# Side-chain swaps in a minibinder against a flavodoxin domain-containing protein

Let's begin with the surface our binder covers. It belongs to a flavodoxin domain-containing protein from Actinomycetes, and it consists mainly of a short helix and the loops around it. Along that helix, leucine, isoleucine and methionine lie among positively charged arginines.

Here is the target: MAVRRTDRLPEPSPHGDTDAMRILLTSSSRHGSTDEVGAAIAQELRAAGHDVDQSHPEDVTDVAGYDAFVLGSAVYMTRWTAEAIDFTQRFSESLHSHPVWAFSVGLSGLPKGKVSDPHRIGPVLLSIDPEDHATFPGRFNPAELSLRERSIARMGGASEGDFLDLDAVRAWADKIAQDLAAR

And here is the starting design, a helical minibinder of 90 residues: SEFADALEEIVAQVDAAADEYKDIQENGGSQAEKDKVISKMMKIHKKLAKLIEKHLKANPGDEELEEWLGELMYLYNARKMGRIPYEYFQ

Predicted complex (target, then binder):
Amino acid sequence: MAVRRTDRLPEPSPHGDTDAMRILLTSSSRHGSTDEVGAAIAQELRAAGHDVDQSHPEDVTDVAGYDAFVLGSAVYMTRWTAEAIDFTQRFSESLHSHPVWAFSVGLSGLPKGKVSDPHRIGPVLLSIDPEDHATFPGRFNPAELSLRERSIARMGGASEGDFLDLDAVRAWADKIAQDLAAR
Amino acid sequence: SEFADALEEIVAQVDAAADEYKDIQENGGSQAEKDKVISKMMKIHKKLAKLIEKHLKANPGDEELEEWLGELMYLYNARKMGRIPYEYFQ
């Protein structure tokens, strides 16, 4: 008996017809480094086919309709900004029901091999339970800082320089895109 | 104001001491040279904290100055205990 071939065209999978996700990326920056990291991540996710809105967390009033979140903050005195923390509290329910990635950017900047996670962000990470968290070195230009920020950074051992590693940032964003594609 | 001018002057001393330390580090300077600058920085740090503390006693309730003083004391104590406050910026 001959093996029967089906002449019916395969029906498209309803789940395979949608490649784009709508992503909210928030970046909370005091002097621009965190926004630059956020822009590089958004660029990579858009190149992967996603619809990315980049906003400052204090400017976001509604998160309905987003499929995923990428939350970034500058780090000062080993903590995220108040605005970034407030965002995680305001939208906690939505953040827990969707995939979330988090990144931190050092205010003072350190060379690539000397960056470690900020001491005081543990509670924020517990509250949002991100798929992954990354810490990137930043940029320190004392002319862009207030007297308070400059005194703290300099007393904390910061050296003037631009330690942004956008290749590492883009590699991390590619990992996010791969994770999103596997969902 | 006299307070604002004093703040700017002391923060300029912080900048100068930090640059001096960086130069010693980059040029392979001795531990004795480094220790001298660290001691200078600790004195400047205490002077800044005392200036802010004195101003707060006369002008209570300035939340930004209270936070700044708390940050200064945290870093001062970390350095006094022999820790490099590297972790504050990670």
């Amino acid at each position: 008996m001959a093996v029967r071939r089906t002449d019916r065209l395969p029906e498209p999978s309803p789940h395979g017809d949608t490649d784009a996700m709508r992503i909210l990326l928030t970046s909370s920056s005091r002097h621009g480094s965190t926004d630059e990291v956020g822009a590089a991540i958004a660029q990579e996710l858009r190149a992967a086919g996603h619809d990315v809105d980049q906003s400052h967390p204090e400017d976001v009033t509604d998160v309905a309709g987003y499929d995923a979140f990428v939350l970034g903050s500058a780090v000062y005195m080993t903590r995220w900004t108040a605005e970034a923390i407030d965002f995680t509290q305001r939208f906690s329910e939505s953040l827990h029901s969707h995939p979330v990635w988090a990144f931190s950017v050092g205010l003072s900047g350190l060379p690539k091999g000397k960056v470690s996670d900020p001491h005081r962000i543990g509670p924020v990470l517990l509250s949002i339970d991100p798929e992954d968290h990354a810490t990137f070195p930043g940029r320190f230009n004392p002319a862009e800082l207030s007297l308070r920020e400059r005194s703290i950074a300099r007393m904390g051992g910061a050296s003037e320089g631009d330690f942004l590693d956008l290749d590492a940032v883009r590699a991390w964003a590619d990992k996010i895109a791969q994770d999103l594609a596997a969902r | 104001s006299e307070f604002a001018d004093a703040l700017e002057e002391i923060v300029a001393q912080v900048d100068a001491a930090a640059d001096e330390y960086k130069d010693i580090q980059e040029n392979g300077g001795s531990q004795a040279e480094k220790d001298k600058v660290i001691s200078k920085m600790m004195k400047i740090h205490k002077k800044l904290a005392k200036l802010i503390e004195k101003h707060l006693k006369a002008n209570p309730g300035d939340e930004e100055l209270e936070e700044w003083l708390g940050e200064l004391m945290y870093l001062y104590n970390a350095r006094k205990m022999g820790r490099i406050p590297y972790e504050y910026f990670q």

Each candidate makes one or two swaps in the parent, meaning the best design so far, and is compared with it. All the structures and binding effects come from computation, and none from measurement.

## H45->Y and E67->Y

H45, on the binder's second helix, rests against the target's M155. E67, on the third, forms a salt bridge with the target's R148. Both become tyrosine.

Predicted affinity is far lower, and the parent stays. The candidate has no reliable placement on the target. Added bulk or the lost charge pair could be responsible, but we cannot separate the two.

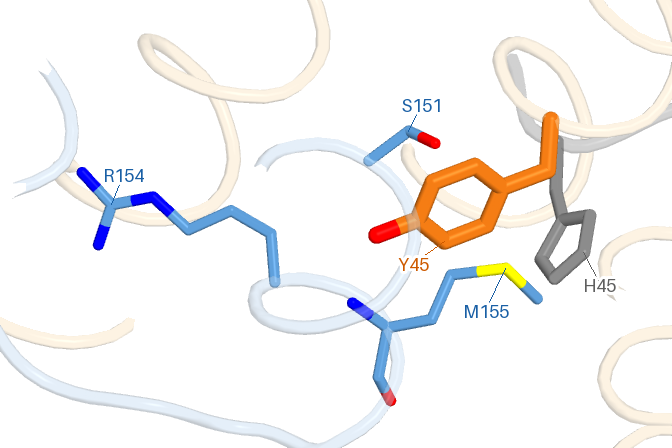
H45->Y beside target S151, R154 and M155, with the old side chain in gray, the new one in orange and target residues in blue. Here and below, any dashes link polar atoms that lie close in one sampled model; the text counts only contacts that most of the models share.

## H45->E

Now take that same histidine, lying against target M155, and make it glutamate.

This candidate ranks better and becomes the parent. E45 still touches M155. Elsewhere, binder V14, M41 and I84 pick up contacts with target R154, M155 and H119 respectively, while binder L72 loses target I152. The benefit may come from a small resettling of the interface, since the glutamate itself finds no charged partner on the target.

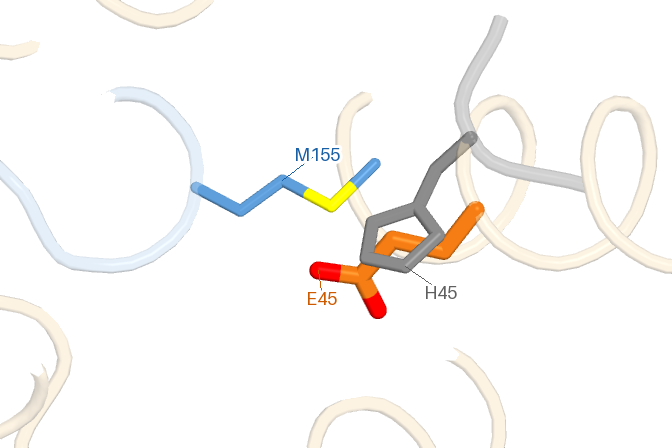
H45->E next to target M155.

## L7->Y and E8->W

On the binder's first helix, L7 grazes the target's L147 and E8 lies against it. Both become aromatic.

The pair is predicted to be very harmful, so we drop it. No dependable bound arrangement emerges. Aromatic rings often sit well on leucine, but perhaps there is too little room here for one or both.

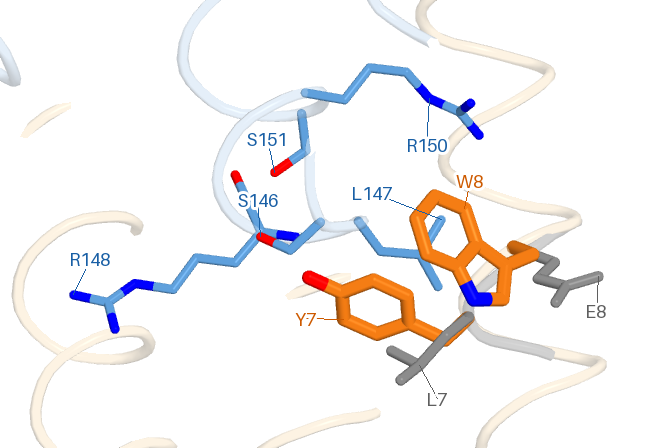
L7->Y and E8->W, laid onto the parent's pose, near target S146, L147, R148, R150 and S151.

## E45->G

Back on the second helix, the glutamate touching target M155 becomes glycine.

The candidate ranks worse, and we keep E45. Glycine hardly reaches the methionine, and binder Q90 loses its hydrogen bond to the backbone of target L107. New contacts from binder L72 to target I152 and from binder F89 to target M77 apparently do not compensate. Removing the side chain probably costs both packing and helix stability.

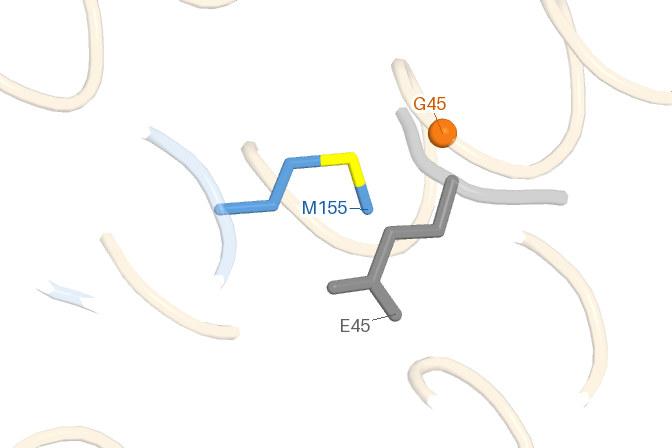
E45->G next to target M155.

## E45->R

What about arginine in place of that glutamate beside target M155?

Predicted affinity falls a long way, and the parent is unchanged. The binder cannot be placed with any certainty. Arginine is long and positive, so it may crowd the site or be repelled by the target's nearby R154.

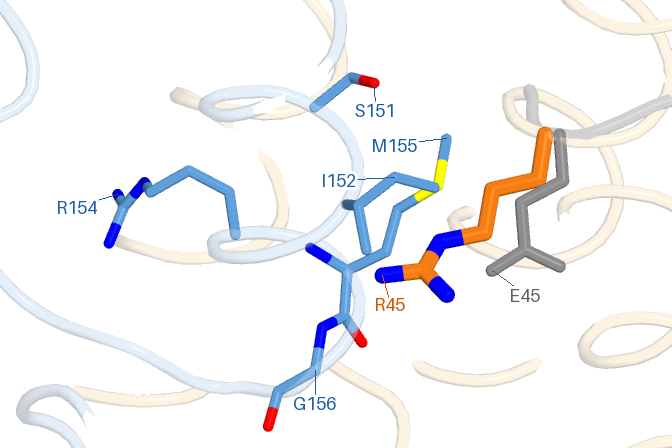
E45->R, laid onto the parent's pose, among target S151, I152, R154, M155 and G156.

## A18->K and E71->Q

A18, on the binder's first helix, sits against target R154 and becomes lysine. E71, on the third, becomes glutamine. In the parent it touches target Y76 and M77, hydrogen-bonds to that tyrosine and forms a salt bridge with target R148.

This one ranks far worse and is set aside, with no trustworthy complex to inspect. One swap puts a positive charge beside an arginine, and the other takes a negative charge away from one. Either could plausibly do the damage.

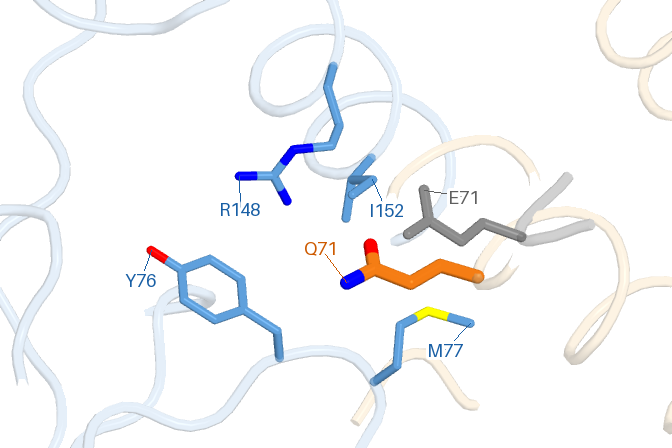
E71->Q with target Y76, M77, R148 and I152.

## E71->I

Here binder E71 changes alone. The partner of target Y76, M77 and R148 becomes isoleucine.

The swap is predicted to be severely harmful, so glutamate stays. Where this candidate would sit is uncertain. Isoleucine can supply neither the hydrogen bond nor the salt bridge, which is a likely reason.

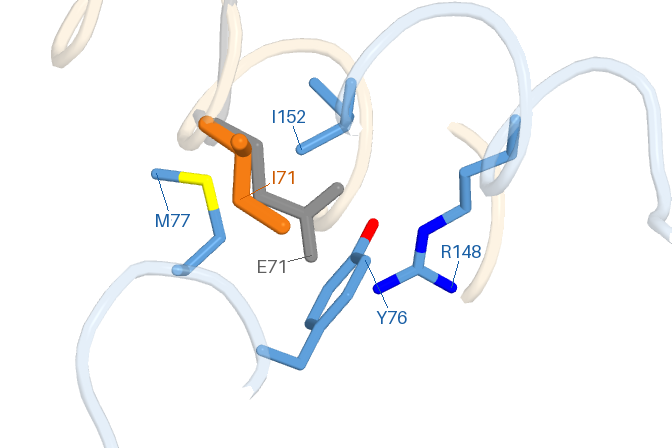
E71->I, laid onto the parent's pose, with target Y76, M77, R148 and I152.

## E71->S

Suppose the glutamate linking target Y76 and R148 becomes serine, which is small and polar.

Predicted affinity is again far lower, and we stay with the parent. This time we can see the contacts: S71 touches target M77 and I152, and binder L72 regains I152. The bonds to Y76 and R148 are gone, suggesting that this position needs glutamate's reach and charge as well as its polarity.

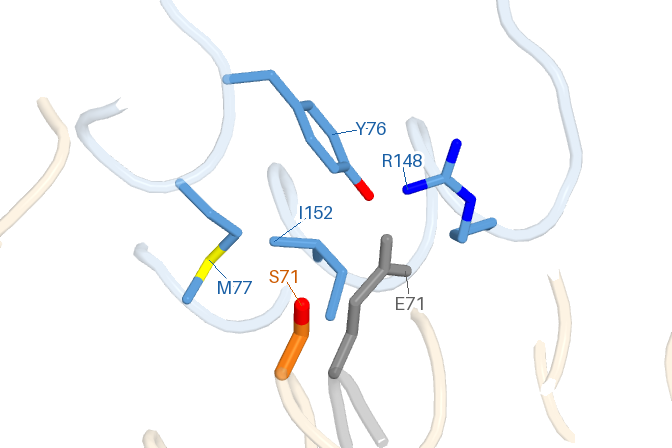
E71->S with target Y76, M77, R148 and I152.

## K22->E and Q90->N

K22, on the binder's first helix, only brushes target S159 and becomes glutamate. Q90, at the end of the binder's tail, hydrogen-bonds to the backbone of target L107 and shortens to asparagine.

Together they are predicted to be helpful, and both go into the new parent. E22 forms a salt bridge with target R154, hydrogen-bonds to S159, and lies against both that serine and target L110. N90 keeps the L107 bond, touches target G106 and makes a backbone-to-backbone hydrogen bond with target H119, although binder I84 loses its contact there.

Trading a positive charge for a negative one near an arginine makes chemical sense, and the tail may be better seated too. Neither swap is tested alone, so we cannot divide the credit.

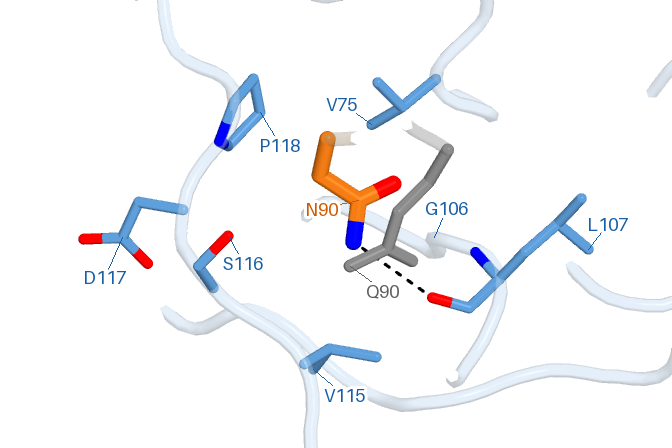
Q90->N near target V75, G106, L107 and V115 through P118.

## Q25->E and F89->I

Binder Q25, on the first helix, touches target L110 and becomes glutamate. Binder F89, in the tail, covers target G156 and becomes isoleucine.

Predicted affinity is about the same, and the parent stands. Both contacts survive, and I89 adds a hydrogen bond between its backbone and that of G156. Notice that an extra modelled bond need not improve the ranking.

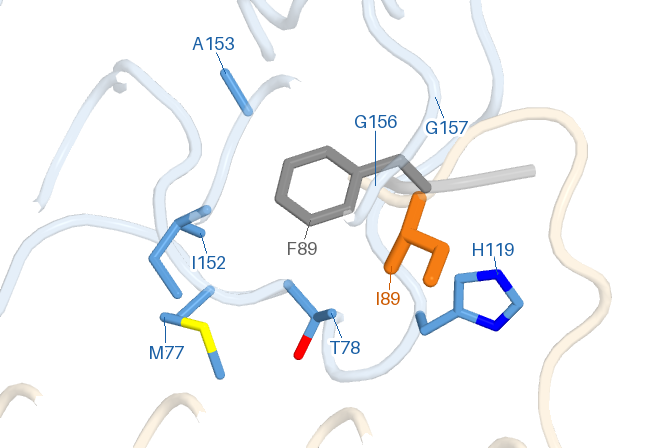
F89->I near target M77, T78, H119, I152, A153, G156 and G157.

## L7->E and R83->E

Two binder residues become glutamate: L7, which just reaches target L147 from the first helix, and R83, a loop residue with no lasting target contact.

The candidate ranks worse and is not kept. E7 does settle against L147 and pair with target R148, while E83 still has no partner. But binder E67 loses its own salt bridge to R148, binder W68 loses L147, and binder E22 loses its hydrogen bond to target S159. The new acid may be competing for an arginine that is already engaged, though an indirect effect of R83->E remains possible.

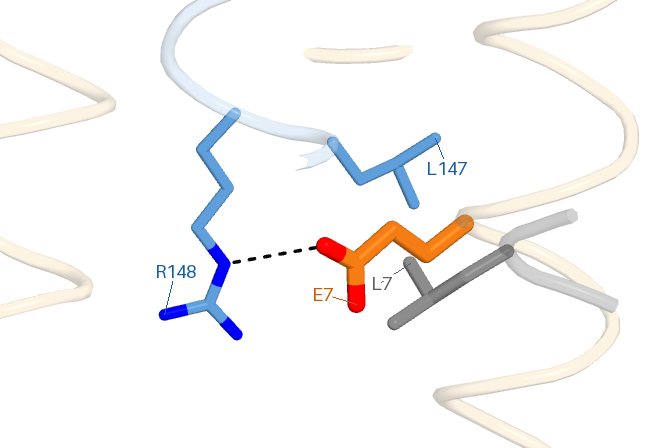
L7->E beside target L147 and R148.

## M81->A

M81, on the binder's third helix, makes no persistent contact with the target. It is trimmed to alanine.

The swap is predicted to be harmless but brings no gain, so the parent keeps methionine. Alanine also stays clear of the target, which probably explains why so little changes.

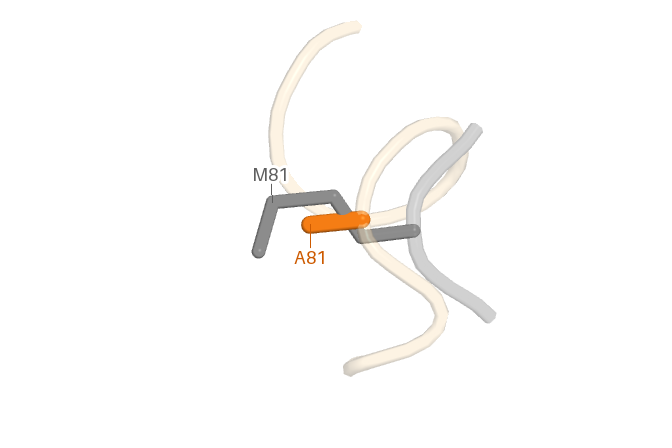
M81->A, with no target residue close enough to be drawn.

## A18->K and E22->Q

Binder A18, against target R154, again becomes lysine. Alongside it, glutamine replaces binder E22, which pairs with that arginine, touches target L110 and hydrogen-bonds to target S159.

Predicted affinity is much lower, and neither swap is retained. No convincing bound structure appears. Both candidates containing K18 fare badly, which casts suspicion on a lysine beside R154, but each also removes a salt-bridging glutamate.

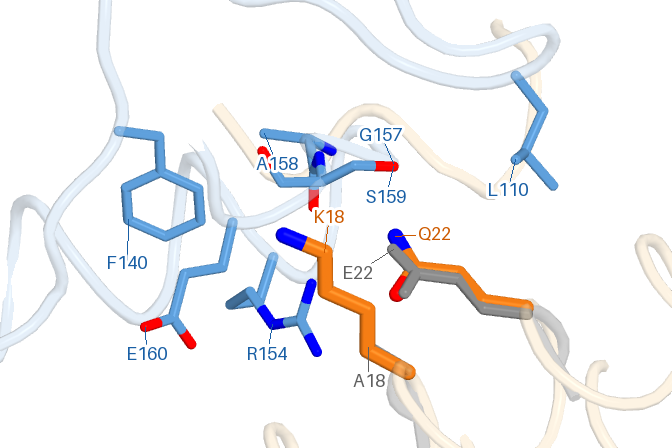
A18->K and E22->Q, laid onto the parent's pose, near target residues including L110, R154 and S159.

## M41->Y and E71->M

M41, on the binder's second helix, skims target R154 and M155 and becomes tyrosine. Methionine replaces binder E71, with its contacts to target Y76, M77 and R148.

The result ranks far worse, and we leave it behind. The binder shifts on the target, with Y41 against M155 and M71 against target M77, T78 and I152. Binder E22 loses its hydrogen bond to target S159, and binder L75 comes away from I152. Losing E71's polar bonds could account for this, as the single swaps suggest, though the tyrosine may contribute.

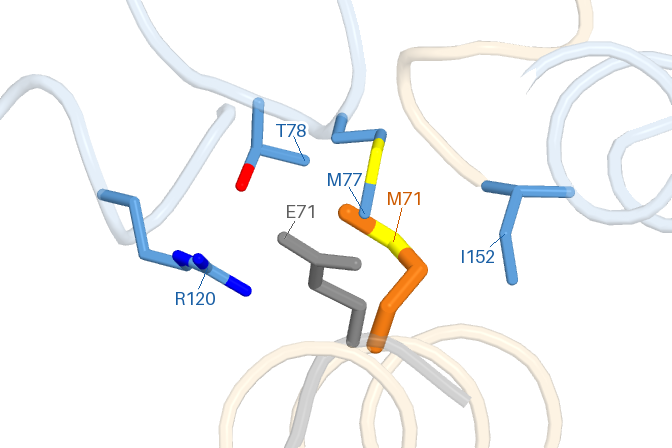
E71->M, with the parent laid onto the new pose, near target M77, T78, R120 and I152.

## L72->D

One step along the binder's third helix, L72 leans on target M155. It becomes aspartate.

This is predicted to be highly harmful, so leucine remains. The candidate finds no well-defined position on the target. The likely problem is a short, charged side chain in a hydrophobic contact, where it would have to shed water with little in return.

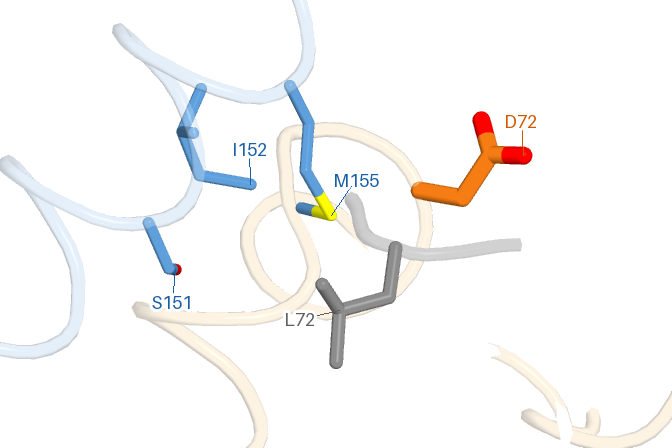
L72->D, laid onto the parent's pose, with target S151, I152 and M155.

## Y74->P

Binder Y74, on the same helix, lies against target M77 and is swapped for proline.

Predicted affinity drops sharply, and the tyrosine is kept. P74 has no stable target contact. Binder W68 and Y88 gain packing with target S151 and M77 respectively, but binder Q25 leaves target L110 and binder N90 loses its bond to target L107. Proline probably distorts the helix as well as removing the ring's contact.

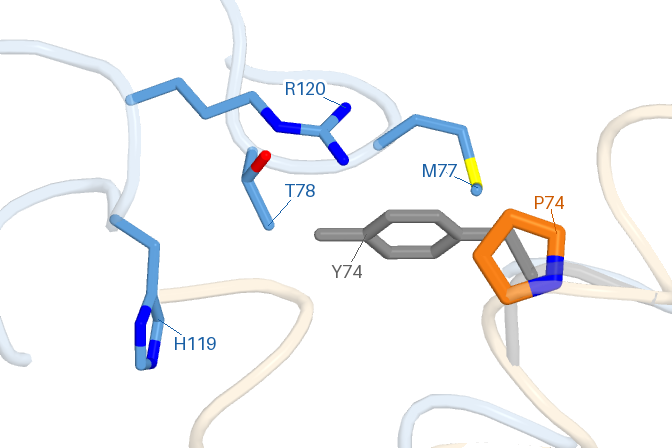
Y74->P near target M77, T78, H119 and R120.

## E45->Q

We return to binder E45, against target M155, and substitute its neutral counterpart, glutamine.

The two rank about equally, so the parent holds. Q45 keeps the methionine contact. Taken with histidine, glycine and arginine, this suggests that the position suits a flexible, medium-length polar side chain, and that the negative charge is optional.

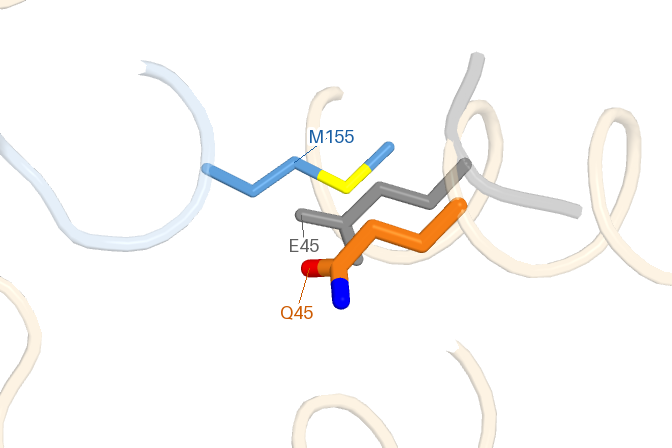
E45->Q next to target M155.

## Q25->D

Binder Q25, touching target L110 from the first helix, becomes aspartate.

Predicted affinity is essentially unchanged, and the swap is not adopted. D25 still reaches L110, so this contact seems to tolerate both a shorter side chain and a negative charge.

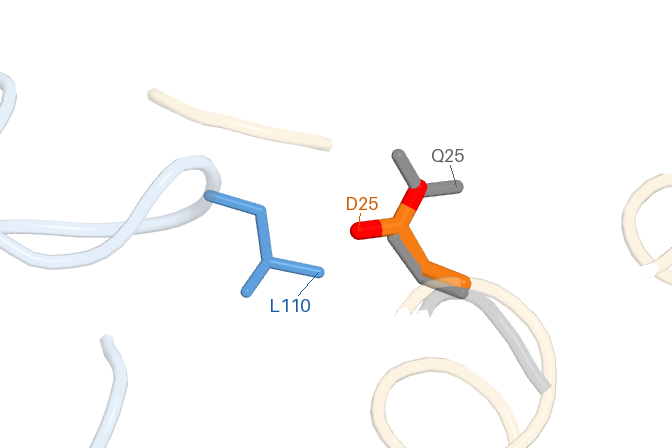
Q25->D next to target L110.

## The design with H45->E, K22->E and Q90->N

The best design overall carries these three swaps. It ranks far better than the starting design, and its interface is predicted with confidence.

Here is its sequence: SEFADALEEIVAQVDAAADEYEDIQENGGSQAEKDKVISKMMKIEKKLAKLIEKHLKANPGDEELEEWLGELMYLYNARKMGRIPYEYFN

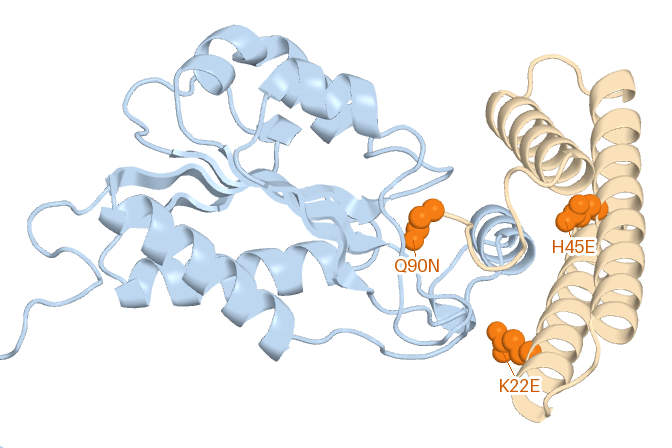
The whole final complex, with the target pale blue, the binder pale orange and the side chains from H45->E, K22->E and Q90->N as orange spheres.

So what does this target want from a binder? First, the predictions favor acids placed to meet its arginines. The clearest case is binder E71, which links target Y76 and R148: every candidate that replaces it ranks far worse. Binder E67 also pairs with R148. On the binder's first helix, D15, D19 and E22 gather around target R154, with D15 also reaching target R150, and binder E26 pairs with target K112.

Second, they favor hydrophobic cover for the nonpolar side chains among those charges. Binder V11 and W68 meet target L147, binder V14 and L72 meet target M155, and binder Y74 and L75 meet target M77, with L75 also on target I152. Of these, only L72 and Y74 are tested by swaps, so the others rest on modelled contacts alone.

Third, they favor glutamate or glutamine at binder position 45, and E22 together with an asparagine at 90 that bonds to the target's backbone. Binder positions 25, 81 and 89 accept the swaps tried without a predicted gain.

Finally, the predictions argue against aspartate at binder position 72, proline at 74, and glycine or arginine at 45. Less directly, because the evidence comes from paired swaps, they also disfavor lysine at 18, large rings at 7 and 8, and an added acid that competes for an arginine the binder already holds.